The starting design is a 91-residue helical minibinder set against a DUF4279 domain-containing protein from Alphaproteobacteria. All structures and binding effects described here are computed predictions, not measurements.

Target sequence: MVAPPETDREYAYFHALGSEDARAISGILGLEPDKVWNVGDTFEVQGRKHFRRSSKWRLDSGLTDQDPLTDHVEALLNKLERKKAALQSLQSAFLTEIVCVAFVYSSFAWQLRFDLQRRATSLGISFNFDFYPFGDLHEEMVALREQVTR

Starting design: MDELQEELEFVEFEDLVEILRGLDSPENPFSPRERAVAEVAGEVLKELREEIEAAGGEEEARLRDLAARTARRFVRRLAFMKKKRAERAAQ

Predicted complex (target, then binder):
């Protein structure tokens, strides 16, 4: 089953994506990735072989999905803060982003602090948000509709 | 738990579309509400596929990442809805 976790979780990771050799990024940044692959590499999903359609180099924050999302973002920026020149050399071939992920089962409000935005901009890093709002309001409305319309 | 969530994060757009379609099976078909979500998903993902086909270079890579995230969101949403429906039926 590919169902999401049933408790609130949040985390972030950095990635560089493109079509060139992502494995070279480790040497350029002087950092070891948590995941890396190149276009054309094979991978398995549900026991079947598939092929990567892009190259990706991923670095996790080192925190857990129970730590605040803001702390994940700050941890990633701390790891990358002395890598500006190396990042700049990558950015002609790779889109560099911090991806923020949240699974939320109650009301969710989050602010990307301006100081973190400024730091990411200085490094040429953009943000993406991969939020899963499974919160009580949506579920309550679905359940209510089922009760009323059945 | 971390491995399951990371596995789906690494699945390509086209494969996520196949996973999404596979959630509607004879053994466990979509409910009417799940089917409505899946129909919206189909329209959105078709548009993204067309944009990917028209793009190239870094724009294609960006669109592919966006499309994968969008498809993954629908897969996780529908899987969640099916799981909660099954849990209600078991109580």
């Amino acid at each position: 089953m590919v169902a999401p976790p049933e408790t609130d979780r949040e985390y972030a990771y950095f990635h560089a994506l493109g079509s060139e050799d992502a494995r070279a990024i480790s040497g350029i940044l002087g950092l070891e990735p948590d995941k890396v692959w190149n276009v054309g590499d094979t991978f398995e999903v549900q026991g079947r072989k598939h092929f990567r359609r892009s190259s990706k180099w991923r670095l996790d924050s080192g925190l857990t999905d129970q730590d605040p999302l803001t702390d994940h973002v700050e941890a990633l920026l701390n790891k990358l803060e002395r890598k500006k020149a190396a990042l700049q050399s990558l950015q002609s071939a790779f889109l560099t982003e911090i991806v923020c992920v949240a699974f939320v089962y109650s009301s969710f409000a989050w602010q990307l602090r301006f100081d973190l935005q400024r730091r990411a901009t200085s490094l040429g890093i953009s943000f993406n948000f991969d939020f899963y709002p499974f919160g009580d309001l949506h579920e309550e409305m679905v359940a209510l509709r089922e009760q009323v319309t059945r | 738990m971390d491995e399951l969530q990371e596995e789906l994060e690494f699945v390509e757009f086209e494969d996520l579309v196949e996973i999404l379609r596979g959630l509607d099976s004879p053994e466990n078909p979509f409910s009417p509400r799940e089917r409505a979500v899946a129909e919206v998903a189909g329209e959105v993902l078709k548009e993204l596929r067309e944009e990917i086909e028209a793009a190239g270079g870094e724009e294609e890579a960006r669109l592919r990442d966006l499309a994968a995230r969008t498809a993954r969101r629908f897969v996780r949403r529908l899987a969640f809805m099916k799981k909660k429906r099954a849990e209600r039926a078991a109580q």

The binder lays helix 4 across the target's strands, from L17 and G18 past D130 to Y132, and reaches the target's loop residues Y105 and F134. A second stretch, binder residues E9 to D15, meets target residues including W37, F43, H50, R53 and R58.

## Variant 1: R77P

With R77P applied, predicted binding to the target is sharply reduced. Binder R77 rests against target F134, whereas the proline variant cannot be placed with confidence. Proline lacks the backbone hydrogen a helix needs, so it probably distorts helix 4. The starting design remains the current lead.

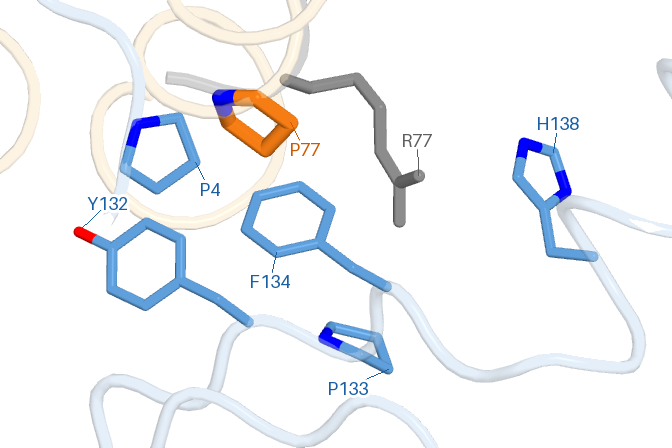
R77P overlaid on the earlier pose, with the old side chain gray, the new one orange, and target residues including Y132, P133 and F134 blue. Only one of the repeated predictions is pictured each time, with dashes for its possible hydrogen bonds; the discussion ignores those that don't recur across predictions.

## Variant 2: A61Q/K84Y

A61Q/K84Y is likely a wash. In helix 4, glutamine gives up alanine's contact with target G18, while tyrosine trades lysine's glancing touch on target E6 for packing against R9 and Y105. Loss and gain may cancel, but the pose also differs, and neither replacement is kept.

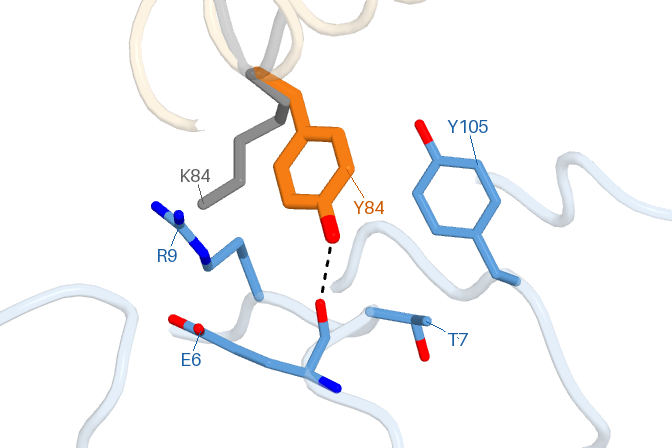
K84Y near target E6, R9 and Y105, with the old binder overlaid on the new pose.

## Variant 3: A61V

The A61V variant looks, in the prediction, like a better binder than the current lead. Valine keeps the contact with target G18 and also reaches L17. The added nonpolar packing plausibly outweighs the loss of binder D65's salt bridge to target K56. A61V is carried forward.

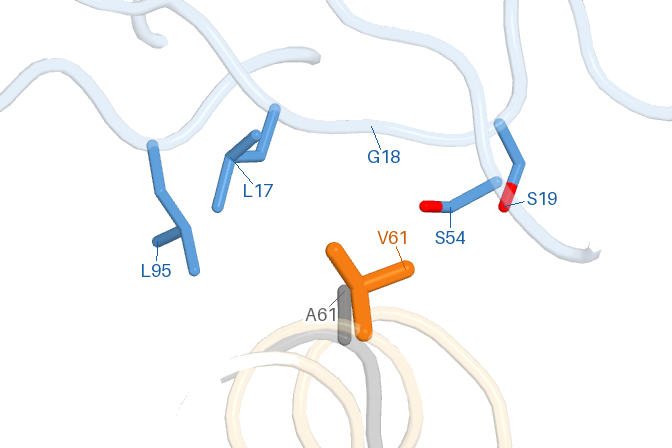
A61V beside target L17, G18, S54 and L95.

## Variant 4: R69E

Of the two, the current lead and the R69E variant, the better predicted binder is the lead, by far. In helix 4, arginine hydrogen-bonds to target N128; glutamate instead puts a negative charge near target D130. Repulsion probably explains why the pose shifts and contacts with target V2, A3 and P4 disappear.

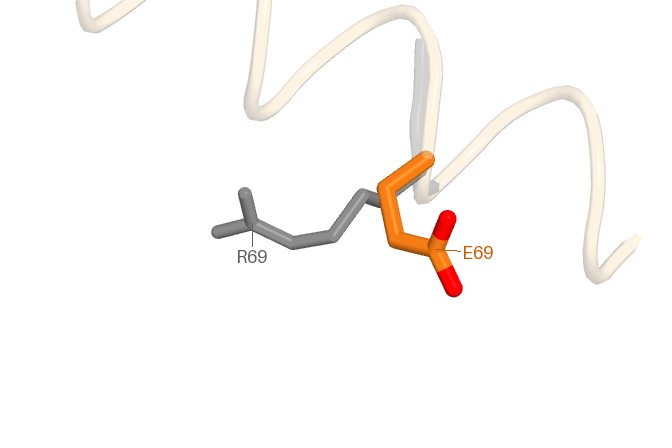
R69E with the old binder overlaid on the new pose and no target residue near enough to draw.

## Variant 5: F80K

With F80K applied, binding is expected to be much weaker. The phenylalanine in helix 4 nestles among target P4, E6, Y105, F134 and L137. Lysine retains only F134, adding a hydrogen bond to its backbone. A flexible, charged chain seems a poor substitute for a ring in this largely nonpolar patch.

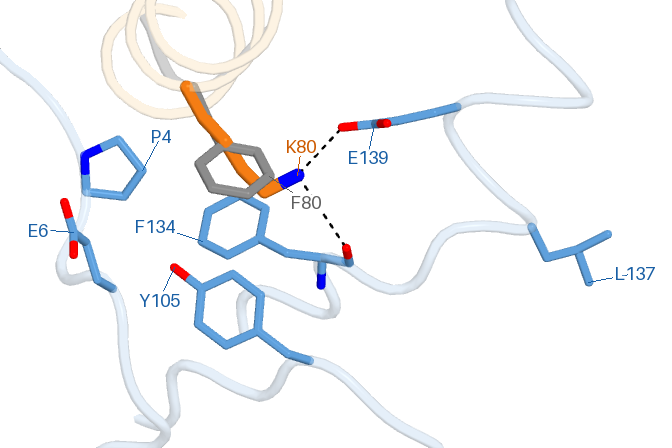
F80K among target P4, E6, Y105, F134 and L137.

## Variant 6: A79Y

A79Y is likely a setback. The alanine in helix 4 fits against target V2 and A3, but tyrosine finds no lasting contact, and neighboring binder F80 loses target P4. The ring may be too bulky for the target's N-terminal segment to lie close.

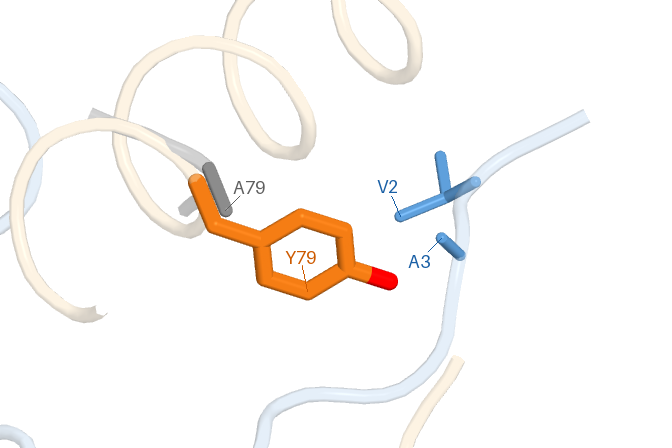
A79Y beside target V2 and A3.

## Variant 7: A90R

As modelled, the A90R variant looks like neither a better nor a worse binder than the current lead. Position 90 lies at the far end of helix 4, where neither side chain holds a contact with the target. The replacement is not kept.

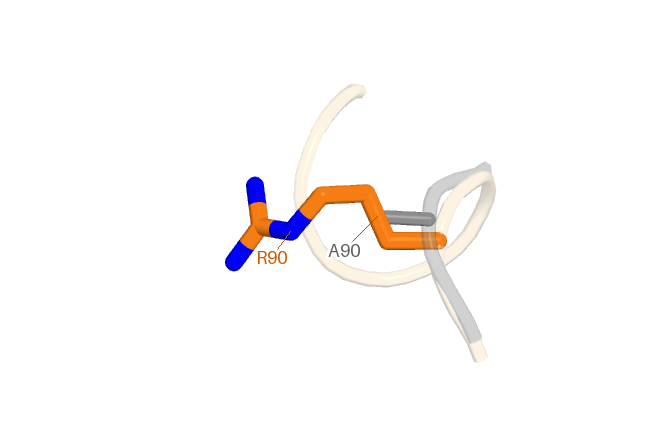
A90R, with no target residue close enough to show.

## Variant 8: E87K

Between the current lead and the E87K variant, neither is predicted to bind better. Lysine removes a like-charge pairing between helix 4 and target E6 but gains no steady partner. Elsewhere, binder R77 gains a hydrogen bond to the backbone of target P133, while binder R77 and F80 both lose target L137. These changes may offset one another, and the lead stands.

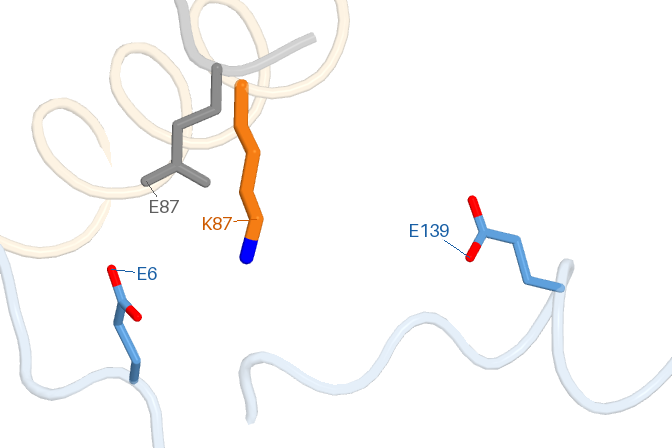
E87K near target E6 and E139.

## Variant 9: K84G/R88E

With K84G/R88E applied, computed binding falls steeply. Glycine removes binder K84's salt bridge to target E6 and may loosen helix 4. Binder R88 grazes target E139, V142 and E146, an acidic neighborhood that glutamate does not engage. The pose shifts, and the blame cannot be divided between the replacements.

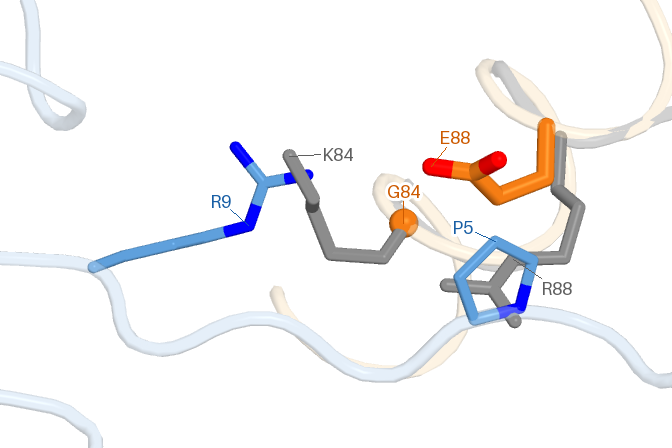
K84G/R88E with target P5 and R9, the old binder overlaid on the new pose.

## Variant 10: V75I

V75I likely makes no real difference. Valine in helix 4 touches target V2, while the larger isoleucine has no stable contact. Binder A79 and F80 lose their contacts with target V2, A3 and P4, and binder R69 gains packing against target D130. Those N-terminal contacts thus seem dispensable, so their loss may not fully explain A79Y. The lead is unchanged.

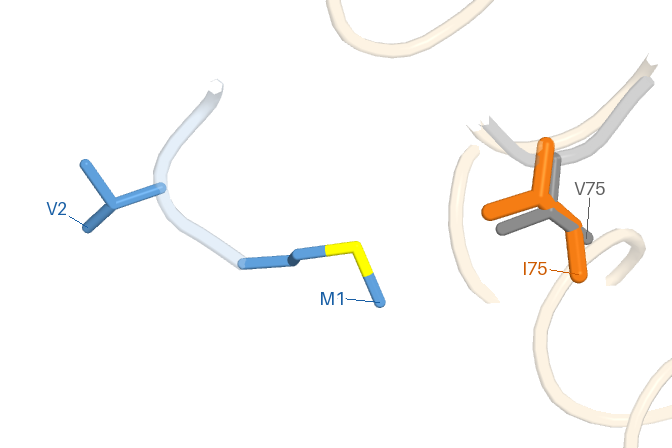
V75I beside target M1 and V2.

## Variant 11: D15E

The D15E variant is predicted to be a better binder than the current lead. Aspartate in helix 2 contacts only target H50. Glutamate, one methylene longer, keeps that hydrogen bond, lies against target F43 and V45, and forms a salt bridge with target R53. The same charge with more reach appears to suit this site, and D15E joins A61V in the lead.

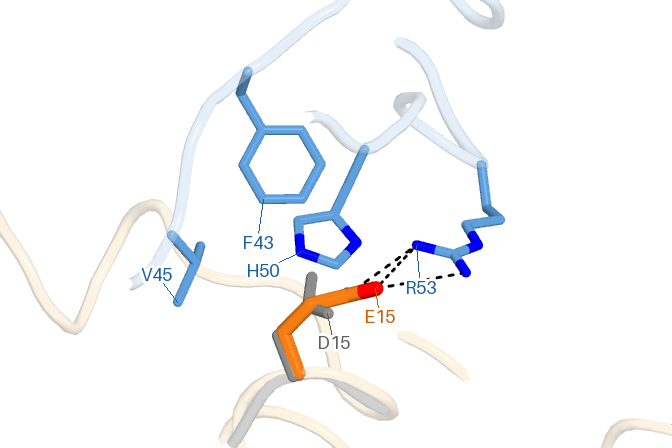
D15E among target F43, V45, H50 and R53.

## Variant 12: E9F/E15P

Of the current lead and the E9F/E15P variant, the lead is expected to bind far better. In helix 1, phenylalanine gives up a hydrogen bond to target Y11 and a salt bridge to R58, settling against target V101, F103 and Y132 in a shifted pose. Proline keeps only packing with target H50 and may disturb helix 2. Either replacement, or both, could be responsible.

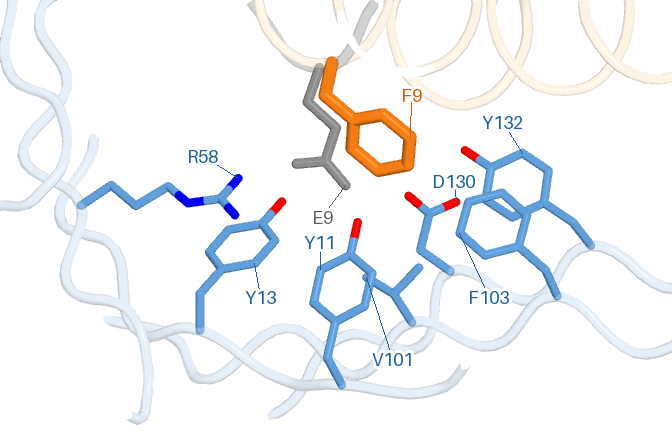
E9F with target Y11, R58, V101, F103 and Y132.

## Variant 13: D2Q/R73K

With D2Q/R73K applied, predicted binding is enhanced. In helix 1, an aspartate with no steady contact becomes a neutral glutamine that brushes target D65. In helix 4, lysine preserves arginine's salt bridge to target D130 and its packing against Y132, while the hydrogen bond to the target's backbone moves from F129 to F131. Binder R69 also gains a hydrogen bond to target Y13. Less repulsion or a better fit could contribute, and the pair is carried forward together.

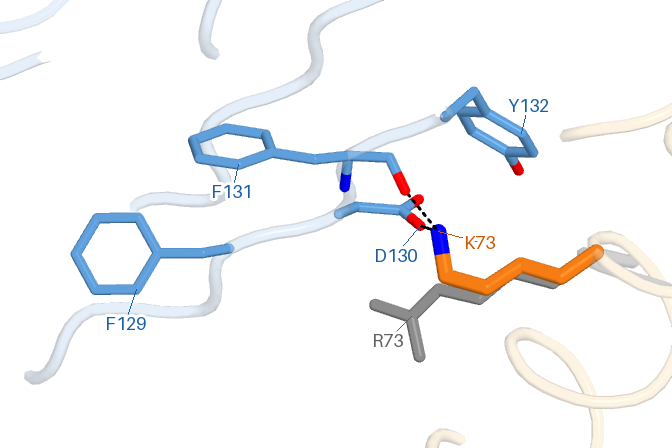
R73K beside target F129, D130, F131 and Y132.

## Variant 14: E12Y/R72E

E12Y/R72E is likely a major setback. Binder loop residue E12 lies against target F43, R52 and R53 and pairs its charge with R52, while R72 in helix 4 lightly touches target D130 and Y132. The variant has no reliable pose, so its contacts cannot be read. Removing an acid from a basic patch and adding one near target D130 are both plausible causes.

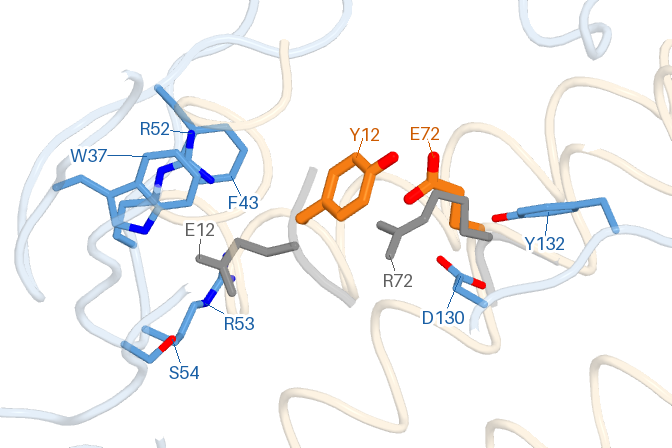
E12Y/R72E overlaid on the earlier pose, with target F43, R52, R53, D130 and Y132.

## Variant 15: E58L/R76L

The E58L/R76L variant looks like a better binder than the current lead, as computed. Both positions lie in helix 4. Glutamate 58 only skims target L95, whereas leucine sits against A93, F94 and L95. At binder position 76, leucine gives up target F103 and a hydrogen bond to Y132, but packs against Y132 and F134. Better nonpolar matching is a reasonable explanation, though neither leucine is tested alone. Both are kept.

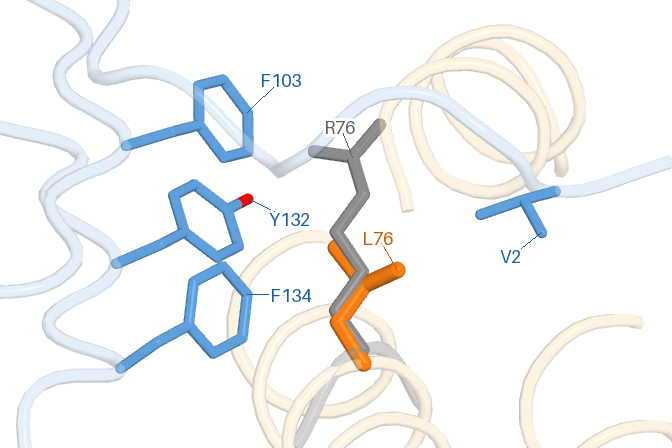
R76L near target F103, Y132 and F134.

## The final design and what the target wants

The best design overall carries D2Q/D15E/E58L/A61V/R73K/R76L. It is predicted to bind far better than the start, with a confidently modelled interface.

Final sequence: MQELQEELEFVEFEELVEILRGLDSPENPFSPRERAVAEVAGEVLKELREEIEAAGGLEEVRLRDLAARTARKFVLRLAFMKKKRAERAAQ

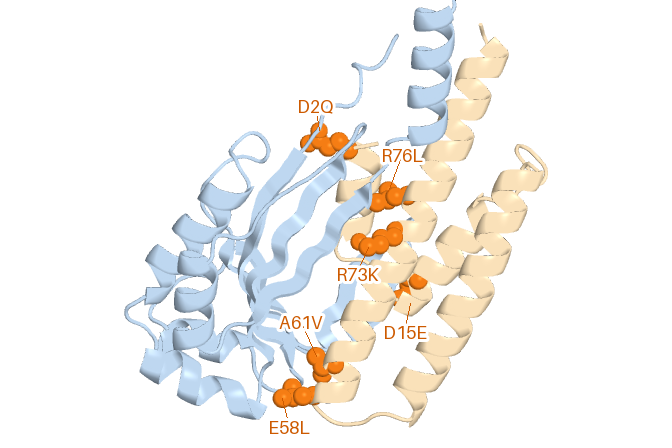
The whole final complex, with the target pale blue, the binder pale orange, and side chains that differ from the start as orange spheres.

The predictions favor acidic side chains at binder positions 9, 12 and 15, facing target R58, R52 and R53. The evidence is clearest at 15, where glutamate outperforms aspartate. Opposite target D130 they favor positive charge, supplied by binder R69 and K73.

On either side of that basic pair, they favor nonpolar packing: valine at binder position 61 against target L17 and G18, phenylalanine at 80 against target Y105 and F134, and leucines at 58 and 76, which are supported only jointly. The replacements tried at binder positions 75, 87 and 90 make little difference.

The predictions disfavor proline within helix 4, an acid facing target D130, lysine at binder position 80 and a bulky ring at 79. They also weigh against the combination of glycine at 84 and glutamate at 88, where the binder's basic residues face acidic target residues.